# Designing a minibinder for an ABM domain protein

The target, an ABM domain-containing protein from Rhodobacterales: MHALFFEMRPKPGHLDHYFDHVARLRPVLDRHRGLVFLERYGSLSDPDLLLSHQLWDSEEAIAGWRADAQHRRSQTAGRTVHFADYRIRVGERIWHRAPGTATTESRADVAASRSCVLALYGTRPLTDGGLSAFESFTRKGRYISLGAFETPSRAHDVIARGELIGVDEMALYGIHRDYGQFDRSEAPD

The starting binder, 67 residues long: MNFRRFSFFEDFSEETIEKLFKAFKESYESENLSGFIKRIREEFPGLSERQLIKILFTFMHFFENEN

A model of the two together, with the target as the first chain:
Amino acid sequence: MHALFFEMRPKPGHLDHYFDHVARLRPVLDRHRGLVFLERYGSLSDPDLLLSHQLWDSEEAIAGWRADAQHRRSQTAGRTVHFADYRIRVGERIWHRAPGTATTESRADVAASRSCVLALYGTRPLTDGGLSAFESFTRKGRYISLGAFETPSRAHDVIARGELIGVDEMALYGIHRDYGQFDRSEAPD
Amino acid sequence: MNFRRFSFFEDFSEETIEKLFKAFKESYESENLSGFIKRIREEFPGLSERQLIKILFTFMHFFENEN
Repeated sequence: MHALFFEMRPKPGHLDHYFDHVARLRPVLDRHRGLVFLERYGSLSDPDLLLSHQLWDSEEAIAGWRADAQHRRSQTAGRTVHFADYRIRVGERIWHRAPGTATTESRADVAASRSCVLALYGTRPLTDGGLSAFESFTRKGRYISLGAFETPSRAHDVIARGELIGVDEMALYGIHRDYGQFDRSEAPD
Repeated sequence: MNFRRFSFFEDFSEETIEKLFKAFKESYESENLSGFIKRIREEFPGLSERQLIKILFTFMHFFENEN
């Protein structure tokens, strides 16, 4: 299982252009196989920050999708960007806990040298331990709480420290790509 | 479609919501959500940007899962 975390802030006054671009990209997205999950969230701490969260069955599918999306954006708007800022992180699930599933999908020490994202899904926003909370636009009372950590061990310390009230699913992603509008060194070709 | 799961729609009739969703679908299929956004801002001038985003993603979700 591979995750995409797309954080973005539309430019002031560009919301209509942003949504027109989203509509143009839907047929492009539909050509890519392996999409398992797509949900959109709004940040609770930053009213301008949006999150598109996706799960895919392969990293190659994510890379192909993101390369096509970037090419389409360049063709339609020239090099004009409708975001004030964006960040894309792509990672492989290295640890997982959910009701009715086996714990731990892969060894945390395999990703011990890479940064990771902890994702906590549930009915309450969590902000302790370096977490940022987002509320689902499409599922009332659903939240994702995200934390970026230098190692999987740091993320597990947050999990172990306390009762994570309202959390019904947890996943840890070892990050393979981390890029934004102005730093594209890790972007797919 | 149960739009009443979303707080914005709690105060609207089902007829109003369905009319807005029909207009949304036409604009989405023609790749012109800017036209729909302009209409919504004119009909609901007190609408916040966050509320507008909620409407758009809610309607996109329902349209994408309809057929």

The target site combines a helical face (L15 to R26), strand residues including R40 and L50, and loops bearing P47, F137, T138 and K140. All structures and effects come from comparing computed models; nothing is measured. Each trial mutates the reference, the best design so far.

## The helical face and neighbouring loops

Problem 1. Is the S34G+T58N variant predicted to be a poorer binder than the starting design?

Solution. No, a better one, and it becomes the reference. In binder helix 3, N58 keeps the hydrogen bond to the target's F137 backbone and adds contact with T138. In helix 2, G34 gives up hydrogen bonds to target D20, while binder E31 gains a salt bridge with target R24. Neither mutation can be credited alone.

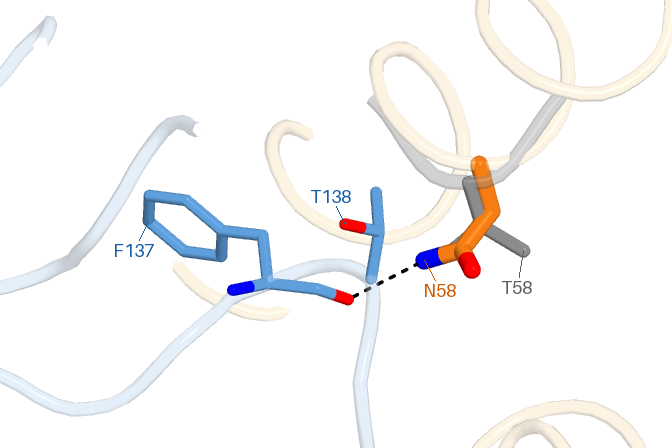
T58N beside target F137 and T138, with the old side chain gray, the new one orange and target residues blue. Only one of the repeated predictions is pictured each time, with dashes for its possible hydrogen bonds; only those that persist from model to model count as bonds in the text.

Problem 2. After Y28F+K54G+E64N, does predicted binding go down?

Solution. Yes, it goes down. F28 still meets target A23, but G54 has no side chain to lay against target F137, and neutral N64 loses the salt bridge with target R26. Either loss could matter.

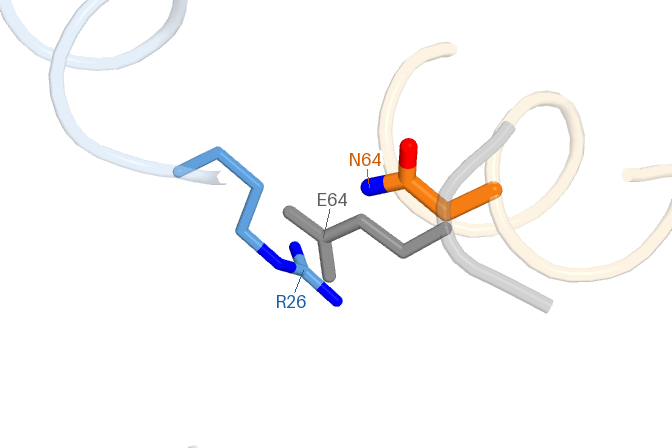
E64N beside target R26.

Problem 3. What happens to predicted binding with I37R?

Solution. It gets weaker. In binder helix 2, I37 touches target L15 and D16; arginine forms a salt bridge with D16 but leaves L15. An exposed charge pair apparently fails to repay the lost hydrophobic contact.

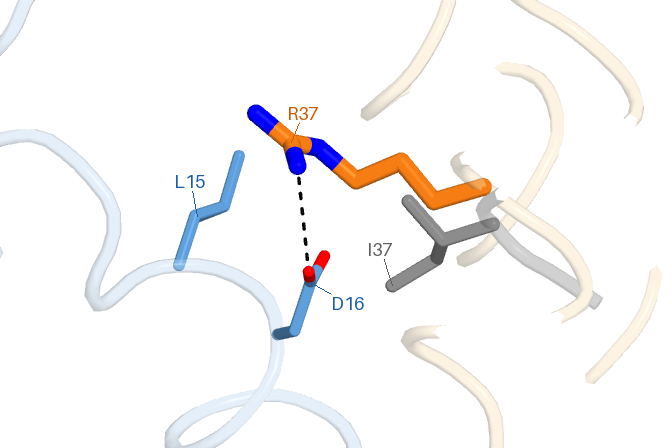
I37R beside target L15 and D16.

Problem 4. Weaker or stronger in the model: the binder with I37F+F57E+M60W?

Solution. Weaker. F37 adds contact with target F19, but W60 shifts from F19 toward A23. E57 pairs with target R40 and loses Y18. Putting a charge among the target's aromatic rings is a plausible cost.

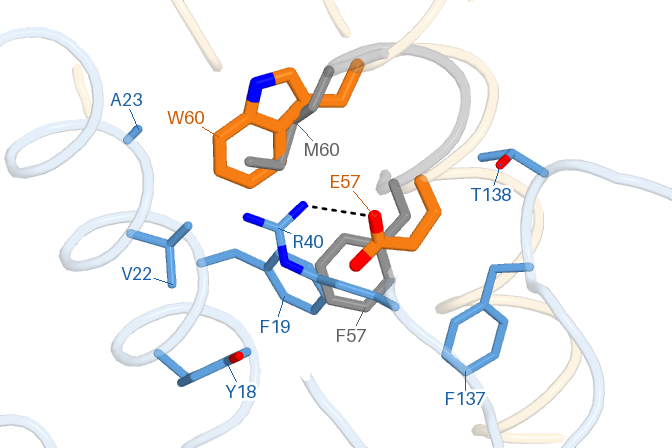
F57E and M60W among target Y18, F19, V22, A23, R40, F137 and T138.

Problem 5. Judge the Y28D+K54E+L56I variant: does predicted binding drop?

Solution. Yes, it drops. D28, in binder helix 1, trades contact with target A23 for a salt bridge with R26. E54 pairs with target K140, which loses its bridge to binder E10, and I56 stays against target F19. The new acids may merely compete for partners already engaged.

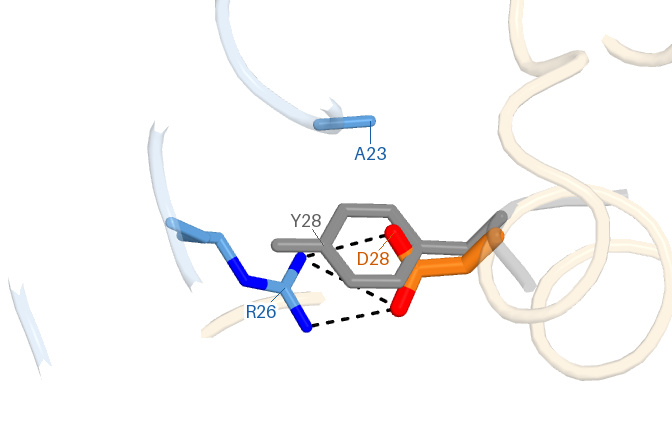
Y28D beside target A23 and R26.

Problem 6. Pick the right word for the L56W variant's predicted binding: stronger or weaker?

Solution. Much weaker. L56, in binder helix 3, rests against target F19; with tryptophan, the model cannot place the binder reliably. The large ring probably does not fit, though no dependable contacts are available to show this.

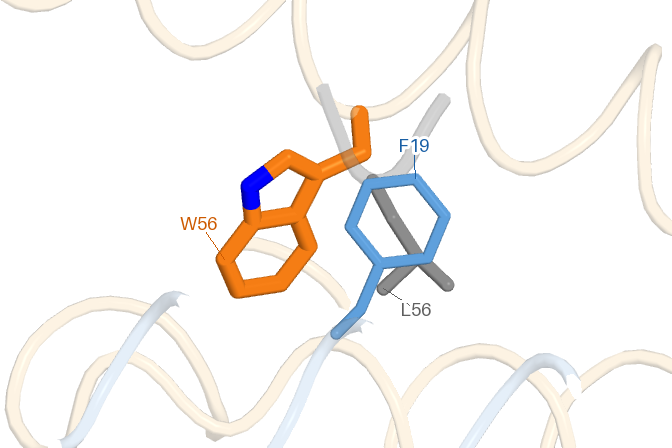
L56W with target F19.

## The loop and strand side

Problem 7. Is the F6N variant predicted to be a poorer binder than the reference?

Solution. No, an equivalent one, and the reference stays. Binder loop residue F6 lies against target T138, whereas asparagine only grazes K140. The aromatic contact seems dispensable.

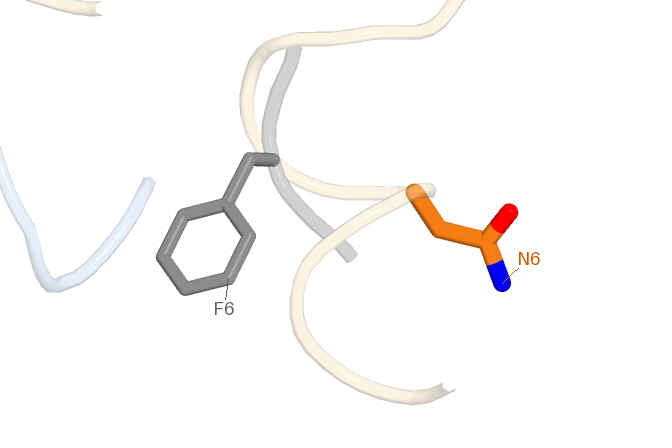
F6N, with the old binder overlaid on the new pose and no target residue near enough to draw.

Problem 8. After E10Q+R50K+F57W, does predicted binding go down?

Solution. Yes, it goes down. Q10 loses the salt bridge with target K140. Binder R50 hydrogen-bonds to the target backbone at S43, D46 and P47, which K50, with its single amino group, does not reproduce. W57 keeps the old contacts and adds target V22, yet the combination falls short.

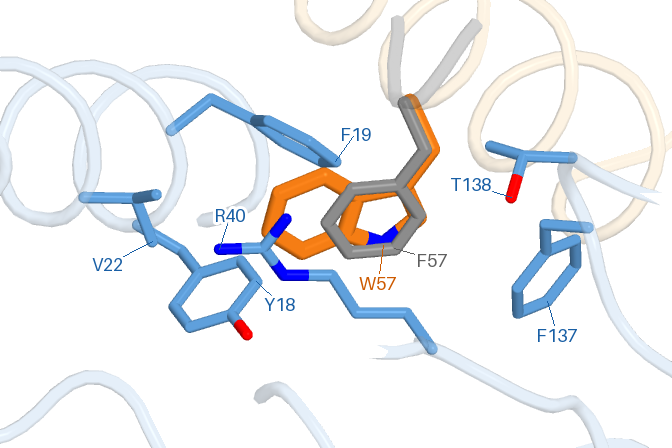
F57W among target Y18, F19, V22, R40, F137 and T138.

Problem 9. What happens to predicted binding with I53P+F57V?

Solution. It gets weaker. P53 loses target F19, and the smaller V57 loses target Y18. Proline may also distort binder helix 3, consistent with nearby R50 losing part of its hydrogen bonding.

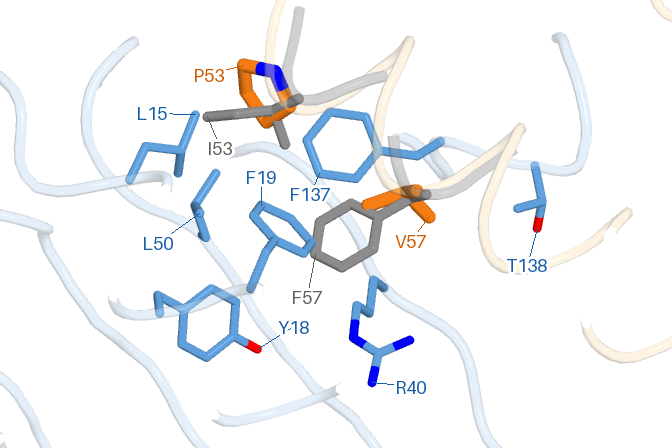
F57V and I53P among target L15, Y18, F19, R40, L50, F137 and T138.

Problem 10. Weaker or stronger in the model: the binder with N32Y+L33F+R50L?

Solution. Neither, so the reference stays. Leucine at binder position 50 abandons arginine's hydrogen bonds, and Y32, like asparagine, only brushes target D20. F33 adds contact with target D16, and binder F57 reaches target L50. These gains may offset the loss, so R50 is not indispensable in every setting.

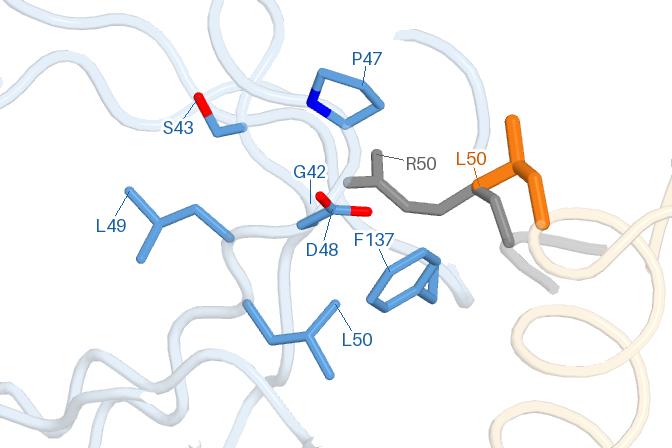
R50L near target G42, S43, P47, D48, L49, L50 and F137.

## Around target D20, R24 and R26

Problem 11. Judge the E31R variant: does predicted binding drop?

Solution. No, it holds steady, and the reference stays. This binder loop position swaps a salt bridge with target R24 for a like charge beside it. The bridge evidently contributes little, perhaps because water screens these charges.

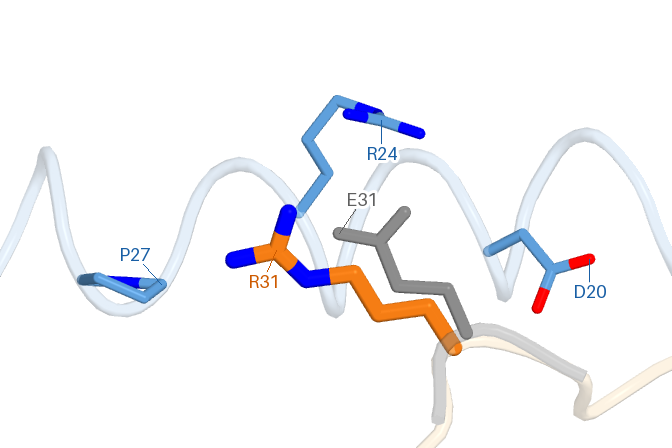
E31R near target D20, R24 and P27.

Problem 12. Pick the right word for the E31I variant's predicted binding: stronger or weaker?

Solution. Stronger, and it becomes the reference. Isoleucine replaces the salt bridge with close contact against target D20 and R24, probably covering their carbon portions better than either charged residue does. Binder G34 also gains a backbone hydrogen bond to D20, and I37 reaches target F19, although E10 loses its bridge to target K140.

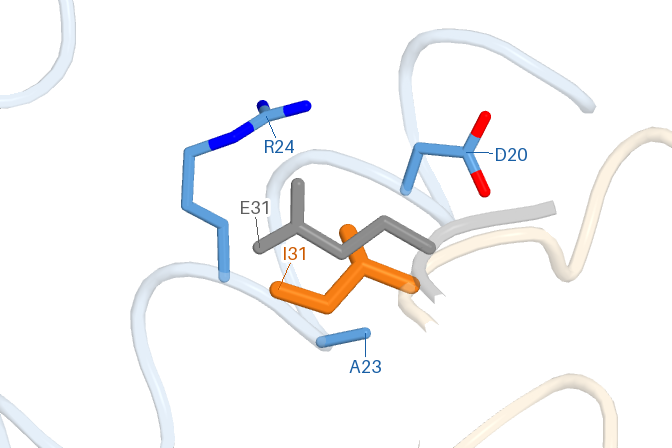
E31I beside target D20, A23 and R24.

Problem 13. Is the L33M+H61D+E64D variant predicted to be a poorer binder than the reference?

Solution. No, a better one, and all three mutations are carried forward. Flexible M33 keeps target F19 and the backbone hydrogen bond to D20, and now nestles against D20 too. D61 still touches target T138, and D64 preserves the salt bridge with R26. The G34 and I37 contacts just gained disappear, so contacts alone do not clearly explain the improvement.

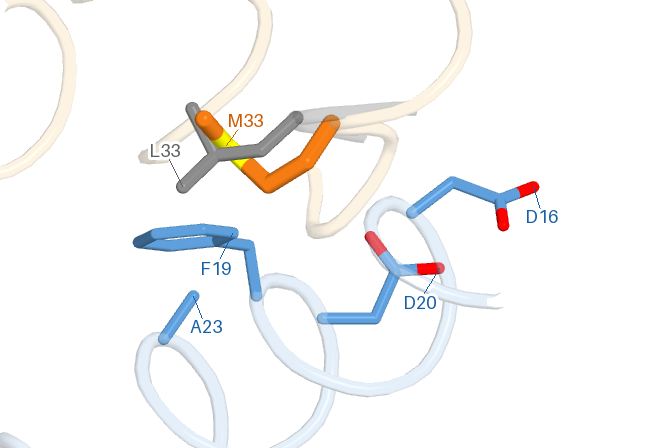
L33M beside target D16, F19, D20 and A23.

## Along binder helix 3

Problem 14. After Y28K+I53V+K54R, does predicted binding go down?

Solution. Yes, it goes down. K28 largely withdraws from target A23 and brings a positive charge near R26. V53 keeps isoleucine's partners but may fill the space less well. R54 adds a salt bridge with target E135 and hydrogen bonds to the S136 and F137 backbone, without rescuing the combination.

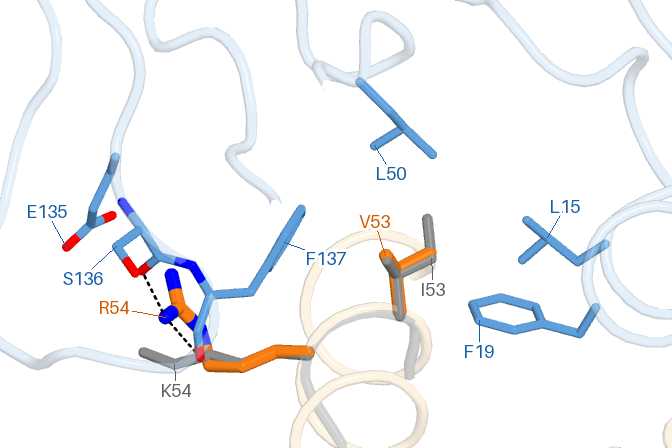
I53V and K54R among target L15, F19, L50, E135, S136 and F137.

Problem 15. What happens to predicted binding with I31R+K54R?

Solution. It gets weaker. R54 makes the same added bonds, while R31 leaves target D20 and R24 for A23. Trials 11 and 12 suggest that losing isoleucine is the cost; R54's own effect remains unresolved.

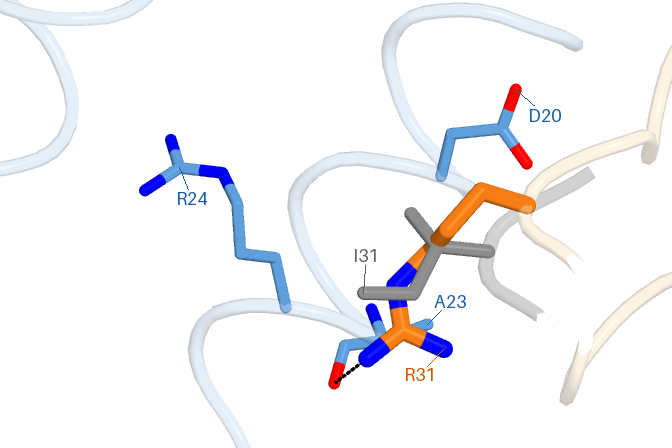
I31R beside target D20, A23 and R24.

Problem 16. Weaker or stronger in the model: the binder with K54V+M60H?

Solution. Much weaker. V54 scarcely reaches target F137, and H60 leaves target F19 while hydrogen-bonding to R40. Binder R50 also loses some backbone bonds. Uncovering both aromatic rings probably outweighs the new polar contact.

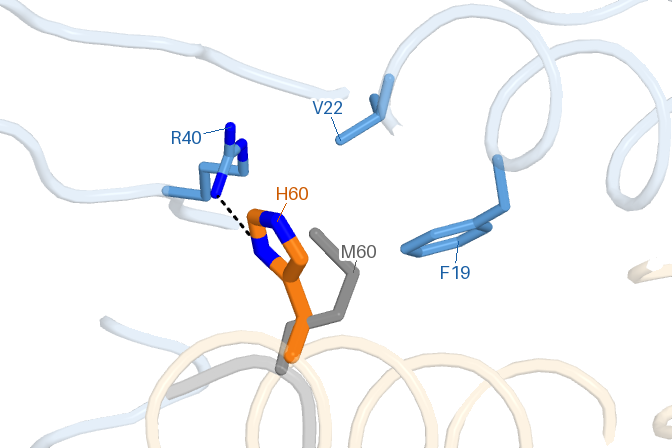
M60H beside target F19, V22 and R40.

Problem 17. Judge the E49I+R50I+D64Y variant: does predicted binding drop?

Solution. Yes, it drops. I49 loses contact with target L15, I50 cannot make arginine's hydrogen bonds, and Y64 exchanges the salt bridge with target R26 for a hydrogen bond. Unlike in trial 10, no new hydrophobic contacts appear to compensate.

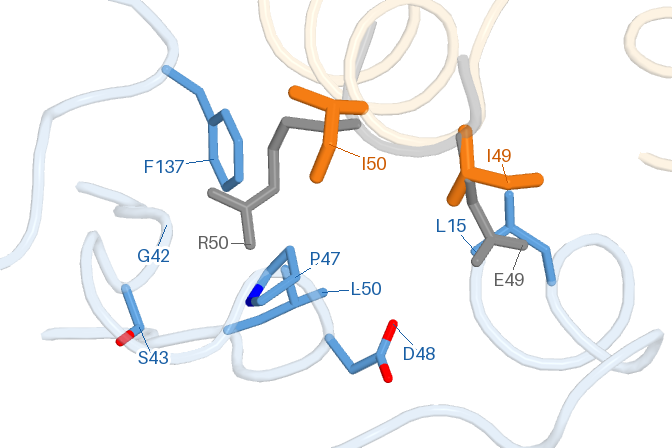
R50I and E49I near target L15, G42, S43, P47, D48, L50 and F137.

## What this target wants

The best design combines E31I+L33M+S34G+T58N+H61D+E64D. It has a confidently modelled interface and is predicted to bind far better than the start.

Its sequence: MNFRRFSFFEDFSEETIEKLFKAFKESYESINMGGFIKRIREEFPGLSERQLIKILFNFMDFFDNEN

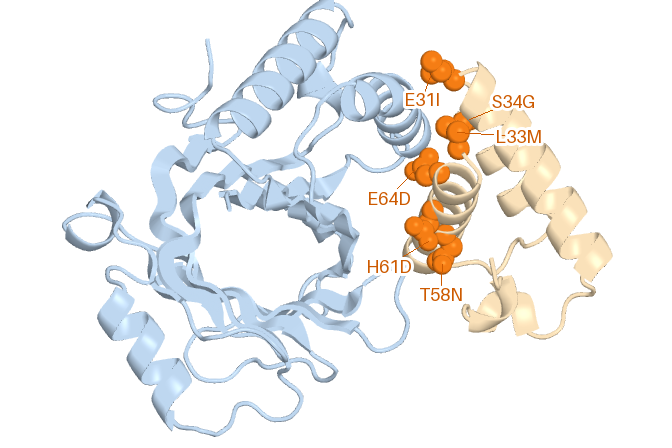
The final complex, with the target pale blue, the binder pale orange and side chains that differ from the start as orange spheres.

The predictions favor hydrophobic cover over target L15, Y18, F19, V22 and F137, supplied by binder M33, I37, I53, L56, F57 and M60. They also favor isoleucine over either charge at binder position 31, against target D20 and R24.

Around this core, the best model keeps binder Y28 against target A23, a long side chain at 54 along F137, N58 bonded to the F137 backbone, and an acid at 64 facing R26. Binder R50 suits the target backbone from S43 to P47, though one combination tolerates its loss. Most of these preferences rest on grouped mutations and are less certain.

The predictions argue against tryptophan at binder position 56, arginine at 37 and, more tentatively, proline at 53 or polar replacements at 57 and 60. On this surface, variants that trade hydrophobic contact for a new salt bridge or hydrogen bond tend to be predicted weaker.